# A minibinder on the helix and strand edge of a PilZ domain protein

The surface we are looking at is a helix lying beside a few strands and a short loop, with nonpolar side chains in the middle and charged ones around the rim. It belongs to a PilZ domain-containing protein from Alcanivoracaceae, and a 73-residue helical minibinder covers it.

The target: MTGMQRLHRDPLRVNVRVEEAESGRPLGHLVDLSLGGFCVSGPRPAVTGIGPVKVRLVLPWAIDGARDIPLEVVMRWARPVRGRQRAGYVISHCDDDALRRLSHLAARCAGRAG

The starting binder: NNPGRLSVEDEVFLNFKLLRAVRKYLKGEISAEEGRDFVKKNMKDPKARPVVLESAEILREEYPDEVKILFGL

Modelled complex:
């Protein structure tokens, strides 16, 4: 958590949306991104089950020709925050292409050019 | 601007892969030896070594035993 906190210290200038992969159901927008996990803020964060659930991070731009990052995640917690609900997810699985795109996103959110 | 350092993106990518190895070990999907071999490979690469050490520091907070087992730290 602390090691990646600064990646999302400032509000993102663009929204990264989070959806359930099969249904397209919106879970909310990305609030922060840390090593191995992320926090989502939305009106109805969905626990679609106890075990892993497939989701997509949906970007307003394309990375390597794709605007989504498919991930498998497990919800670790959910709580109300000022009329919304926040949920914390850990990444349980993703393939290397998704991980590369996630890494690109994380590097951009860190505000560093390399 | 590449004099023996990984790009920021490649550093983050390696951080995620090391976390993934820890979690796979915890789930029984890889052995301790397989996890240690992955860490060792990256420790031998001068460009990757600083990132492995940083990952150990980050991961030690949540996975202290696993960092000891897989990273030897």

All structures and outcomes here are computed, with predicted complexes judged at their interface and nothing measured. Each step mutates the best design so far, which we call the reference.

## The first helix against the loop and strands

We begin with binder Phe16 to Leu and Arg23 to Val. Phe16 rests on the target's Leu35, Leu99 and Leu102. Arg23 hydrogen-bonds to the backbone of target Gly36 and Ile91, close to the like charge of Arg76. The variant is level with the reference by the score and is set aside. Leu16 keeps Leu99 and Leu102 but trades Leu35 for Ser103, Val23 meets Ser92, and binder Lys27 gains a salt bridge to target Glu72. Losses and gains may cancel.

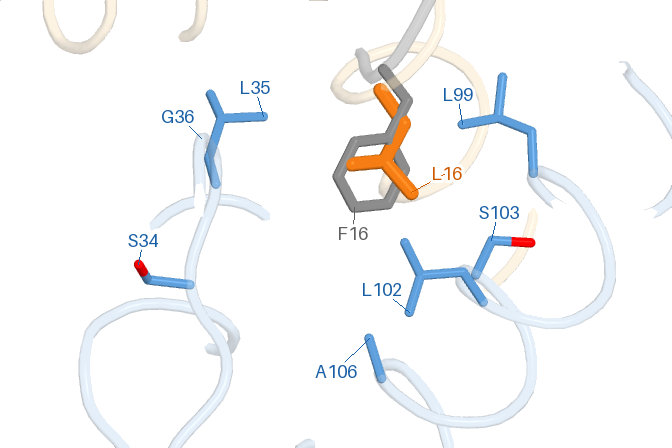
Phe16 to Leu near target Leu35, Leu99 and Leu102, with the old side chain gray, the new one orange and target residues blue. The close-ups each come from a single predicted structure, whose polar contacts are dashed; the text follows the consensus of the predictions, so the two can differ.

Next, Arg23 to Phe comes with Leu19 to Gly, removing a side chain that lies on target Leu35 and Gly36. By the score it is a tie, so the reference stays. The pose shifts: Phe23 settles on target Val90 and Ser92, Gly19 only grazes Leu35, and binder Arg20 loses its salt bridge to target Asp96. Arg23's hydrogen bonds seem replaceable.

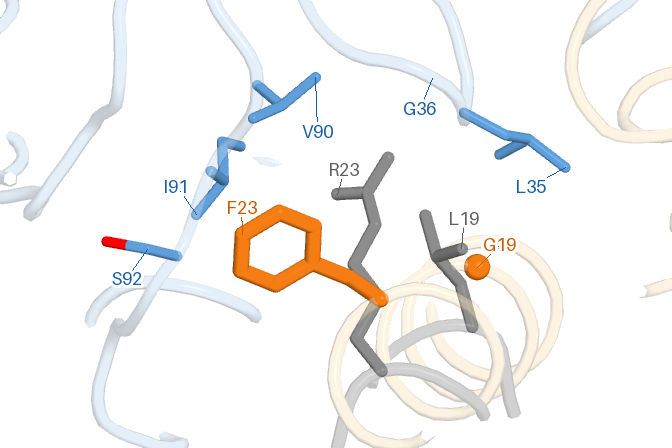
Arg23 to Phe and Leu19 to Gly, with target Leu35, Gly36, Val90 and Ser92.

## The binder's later helices

Asp65 to Glu lengthens a fourth-helix residue that has no lasting target contact. The result is essentially unchanged by the score, and we do not keep it. Glu65 also stays clear of the target, although binder Leu59 slips off target Leu35.

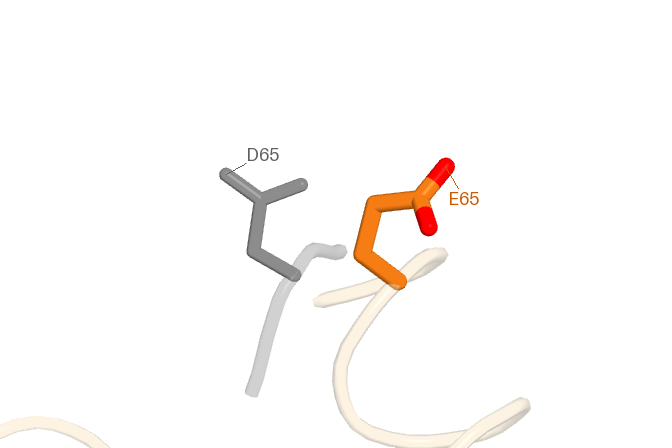
Asp65 to Glu, with no target residue near enough to draw.

Now take Ile58 to Val, where the third helix brushes target Leu35, together with Arg23 to Gln, at those backbone hydrogen bonds. This pair is inferior by the score. No reliable pose emerges, so we cannot tell which mutation matters.

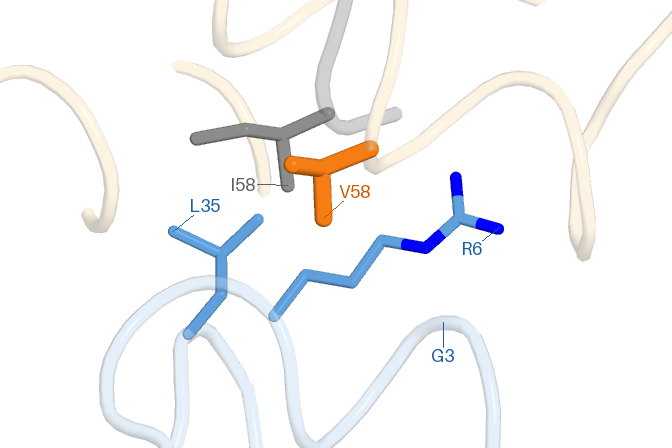
Ile58 to Val, with target Gly3, Arg6 and Leu35.

## Along the target helix

Binder Asp10 forms a salt bridge with target Arg100, and Val12 leans on Ser103. We change Asp10 to Gly and Val12 to Ala. By the score, the variant is inferior. Its placement is uncertain; lost charge pairing, reduced packing or a helix loosened by glycine could each contribute.

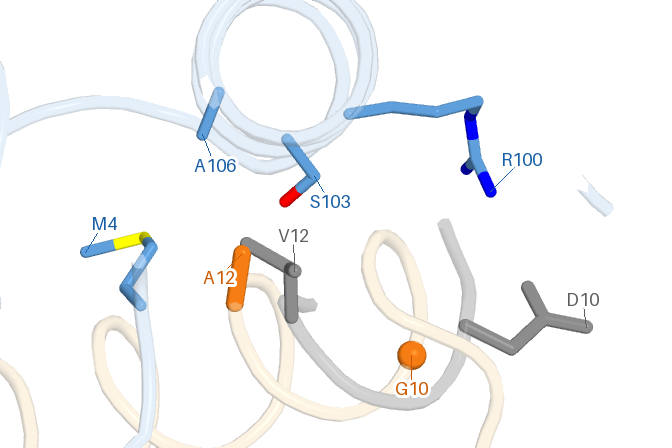
Val12 to Ala and Asp10 to Gly, with target Arg100, Ser103 and Ala106.

The next step combines Phe13 to Ile, at a ring lying on target Leu99 and Arg100, with Asp65 to Glu, away from the interface. It is superior by the score, and both mutations enter the reference. The binder sits differently, with Ile13 on Leu99 and Ser103. Since Glu65 alone made no difference, Ile13 is the likely cause, perhaps because a compact, branched side chain fits this helix better than a ring.

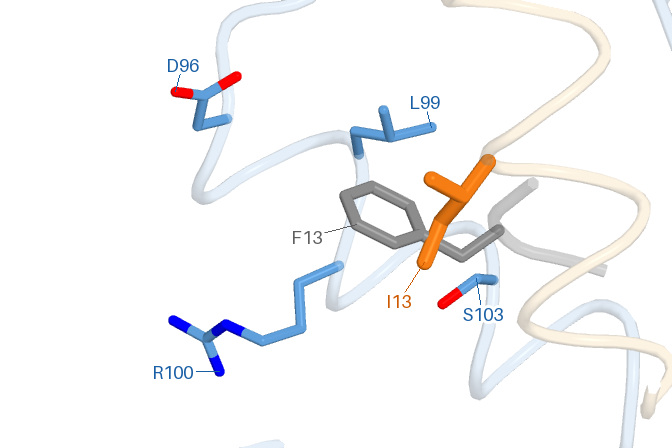
Phe13 to Ile, with target Leu99, Arg100 and Ser103.

In this pose, binder Glu9 contacts target Ser103 and Ala107, and Val12 contacts Leu102 and Ser103. Arg20 hydrogen-bonds to the backbone of target Cys94 and pairs with Asp96. We try Glu9 to Lys, Val12 to Ile and Arg20 to Pro. The outcome is far inferior by the score, with no dependable pose. Proline is a natural suspect, since it disrupts helices and cannot make arginine's bonds, but it is not tested alone.

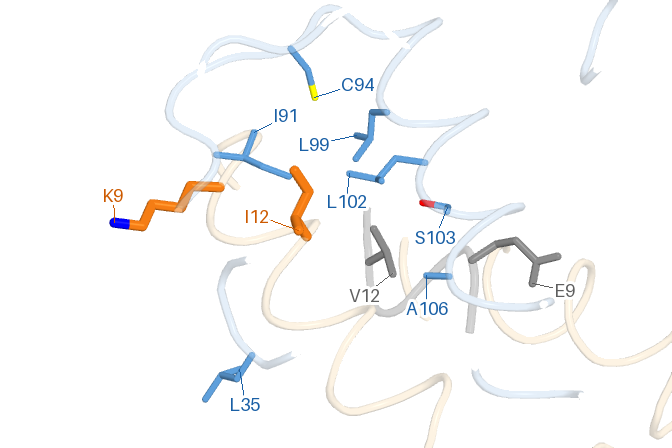
Val12 to Ile and Glu9 to Lys, with target Leu102, Ser103 and Ala106.

Glu9 to Ala trims the same contact with Ser103 and Ala107. Alongside it come Arg23 to Glu and Ser55 to Met, at residues that just reach target Ser92 and Leu35, respectively. By the score this is far inferior. The prediction finds no settled arrangement, and lost packing at position 9 is only one possible reason.

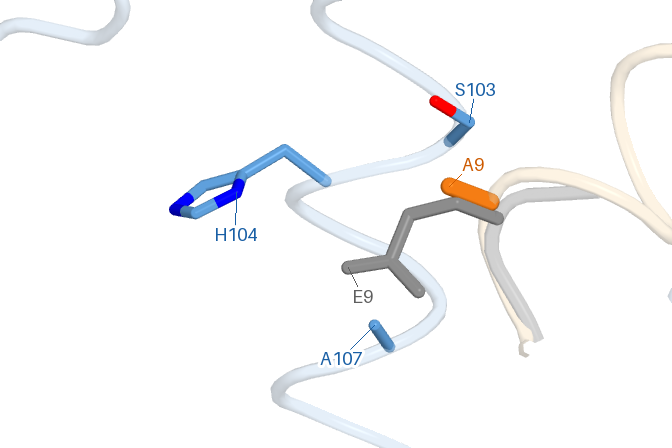
Arg-free close-up of Glu9 to Ala, laid onto the earlier pose, with target Ser103, His104 and Ala107.

## The rim of the interface

Arg5 to Glu reverses a charge in the binder's opening loop, which has no steady hold on the target. This single mutation is far inferior by the score and leaves the pose unresolved. The contacts do not explain it.

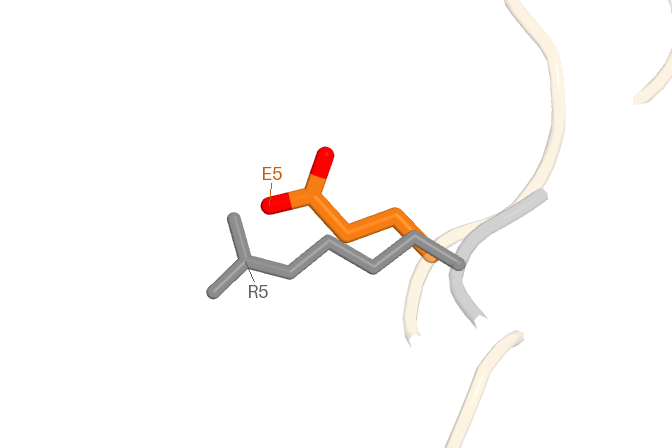
Arg5 to Glu, laid onto the earlier pose, with no target residue close enough to show.

Binder Asn15 and Glu54 both lie against target Leu35, and Asn15 also hydrogen-bonds to its backbone. We make Asn15 to Asp and Glu54 to Lys, plus Arg20 to His at the Cys94 and Asp96 contact. The variant proves far inferior by the score, without a trustworthy pose. Histidine is shorter than arginine and mostly neutral, so it may lose the salt bridge, though any of the three could be responsible.

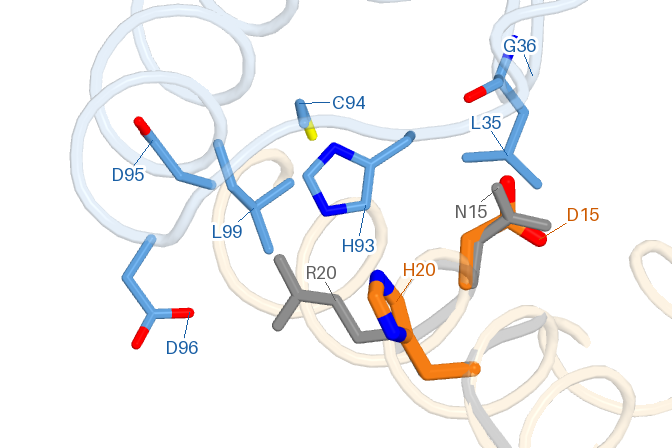
Arg20 to His and Asn15 to Asp, laid onto the earlier pose, with target Leu35, Cys94 and Asp96.

Val12 to Asn puts a polar group against target Leu102 and Ser103, while Glu62 to Asp shortens the binder's salt-bridge partner for target Arg76. Together they are far inferior by the score. No clear pose remains. Asparagine may suit the leucine poorly, or aspartate may fall short of the arginine.

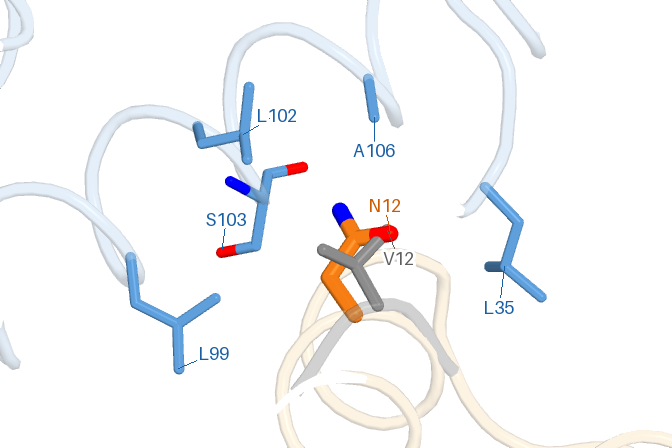
Val12 to Asn, laid onto the earlier pose, with target Leu102, Ser103 and Ala106.

What about Glu9 to Asp, beside target Ser103 and Ala107, with Arg20 to Lys, facing Cys94 and Asp96? Both preserve charge. By the score, the pair is far inferior, and its docking is uncertain. Charge alone seems insufficient at one or both positions, where reach and hydrogen-bond geometry may also count.

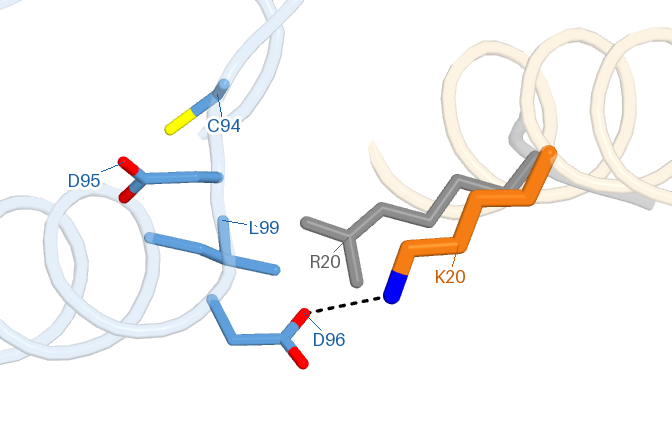
Arg20 to Lys, with target Cys94, Asp95, Asp96 and Leu99.

## Around target Leu35

Glu11 to Ala changes a binder residue that only skims target Leu35. It is far superior by the score and becomes the reference. Ala11 skims Leu35 too, so the contacts offer no explanation. Alanine may steady the helix, or spare a charge from sitting beside a nonpolar group.

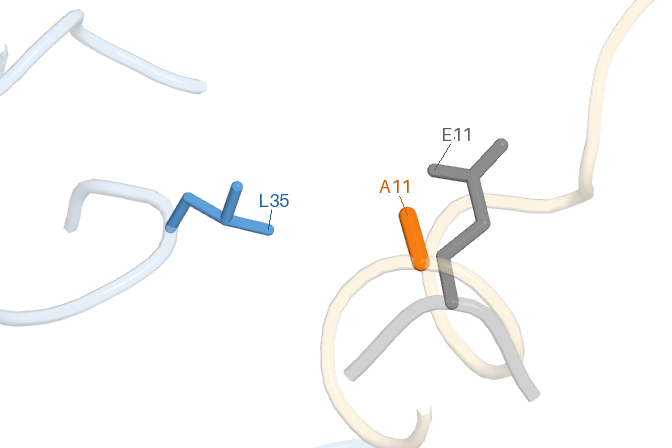
Glu11 to Ala, with target Leu35.

We now pair Asn15 to Asp, on target Leu35, with Arg60 to Phe, which has no regular target partner. This step is far inferior by the score and yields no convincing pose. Both variants carrying Asp15 have fared badly, which hints that negative charge is unwelcome here, but each carries other mutations.

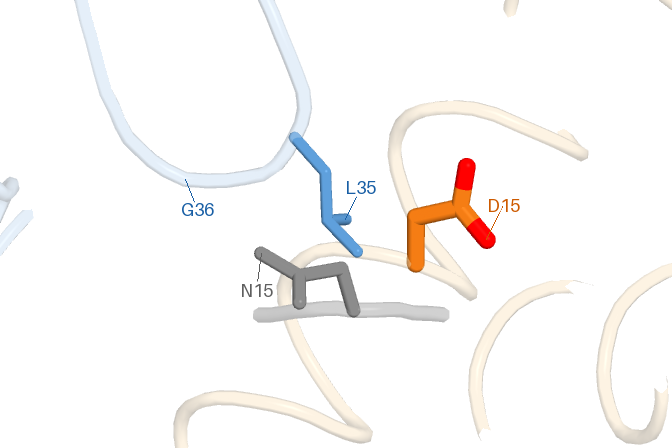
Asn15 to Asp, with target Leu35 and Gly36.

At the same Leu35 contact we try Asn15 to His, with Glu34 to Gln and Ile69 to Val, both off the interface. The combination is superior by the score, and all three carry forward. His15 covers target Gly36 as well as Leu35, while Gln34 and Val69 remain out of contact. The ring's broader face is a plausible reason, although its effect is not isolated.

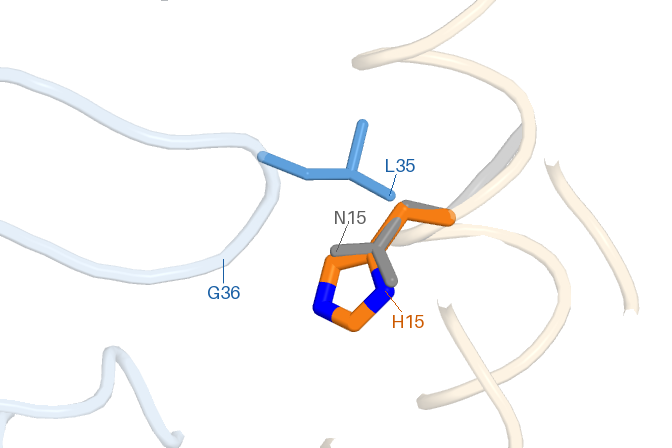
Asn15 to His, with target Leu35 and Gly36.

## Either end of the target helix

Arg20 to Thr, on its own, replaces the side chain that bonds to target Cys94 and Asp96. By the score it is inferior. Thr20 makes no sustained contact, and binder Glu61 newly touches target Arg76 without making up the difference. Threonine is probably too short, and it lacks the charge that complements Asp96.

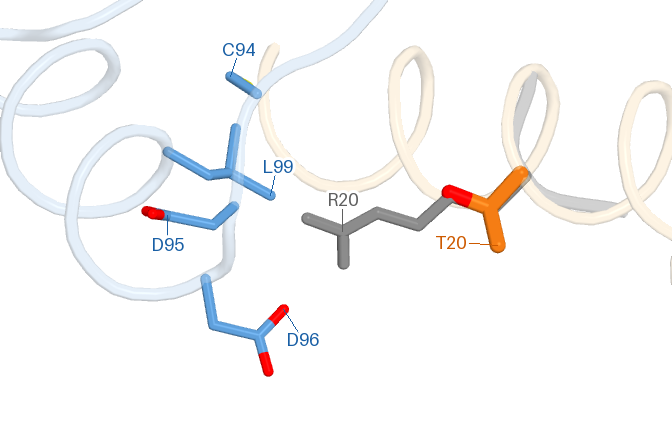
Arg20 to Thr, with target Cys94, Asp95, Asp96 and Leu99.

Binder Val8 sits on target Ala106, Ala107 and Ala110, Glu9 on Ser103, His104 and Ala107, and Ile58 on Leu35. We change Val8 to Ala, Glu9 to Leu and Ile58 to Gly. The result is far inferior by the score, with no secure pose. Shrinking two nonpolar side chains probably costs packing, but we cannot separate that from the loss of Glu9.

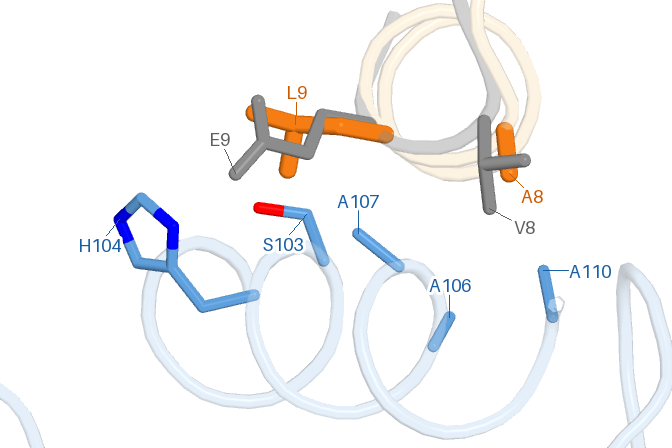
Glu9 to Leu and Val8 to Ala, laid onto the earlier pose, with target Ser103, His104, Ala107 and Ala110.

## What this surface asks of a binder

The best design carries Ala11, Ile13, His15, Gln34, Glu65 and Val69. It is far superior to the start by the score, and its interface is predicted with confidence.

Its sequence: NNPGRLSVEDAVILHFKLLRAVRKYLKGEISAEQGRDFVKKNMKDPKARPVVLESAEILREEYPEEVKVLFGL

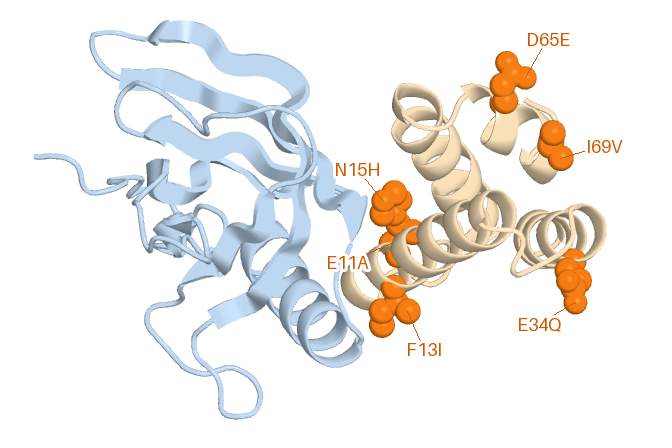
The final complex, with the target pale blue, the binder pale orange and side chains that differ from the start as orange spheres.

The predictions favor compact nonpolar side chains along the target helix: binder Val8 on the alanines, Val12 on Leu102 and Ser103, and Ile13 on Ser103. Binder Phe16 lies among target Ile91, Cys94, Leu99 and Leu102, with Leu19 nearby on Ser92. Around target Leu35, the favored design has a small, uncharged Ala11, the His15 ring, and packing from Glu54 and Ile58.

At the rim, the predictions favor long charged side chains: binder Arg20 for target Asp96 and the Cys94 backbone, and Glu62 for Arg76. Glu9 also looks worth keeping, since every variant replacing it fares badly, though always alongside other mutations.

The clearest things to avoid are a short, neutral residue at binder position 20 and glutamate at positions 5 and 11. More tentatively, the predictions argue against aspartate at 15, a polar residue at 12, and trimming the nonpolar side chains at 8, 12 and 58.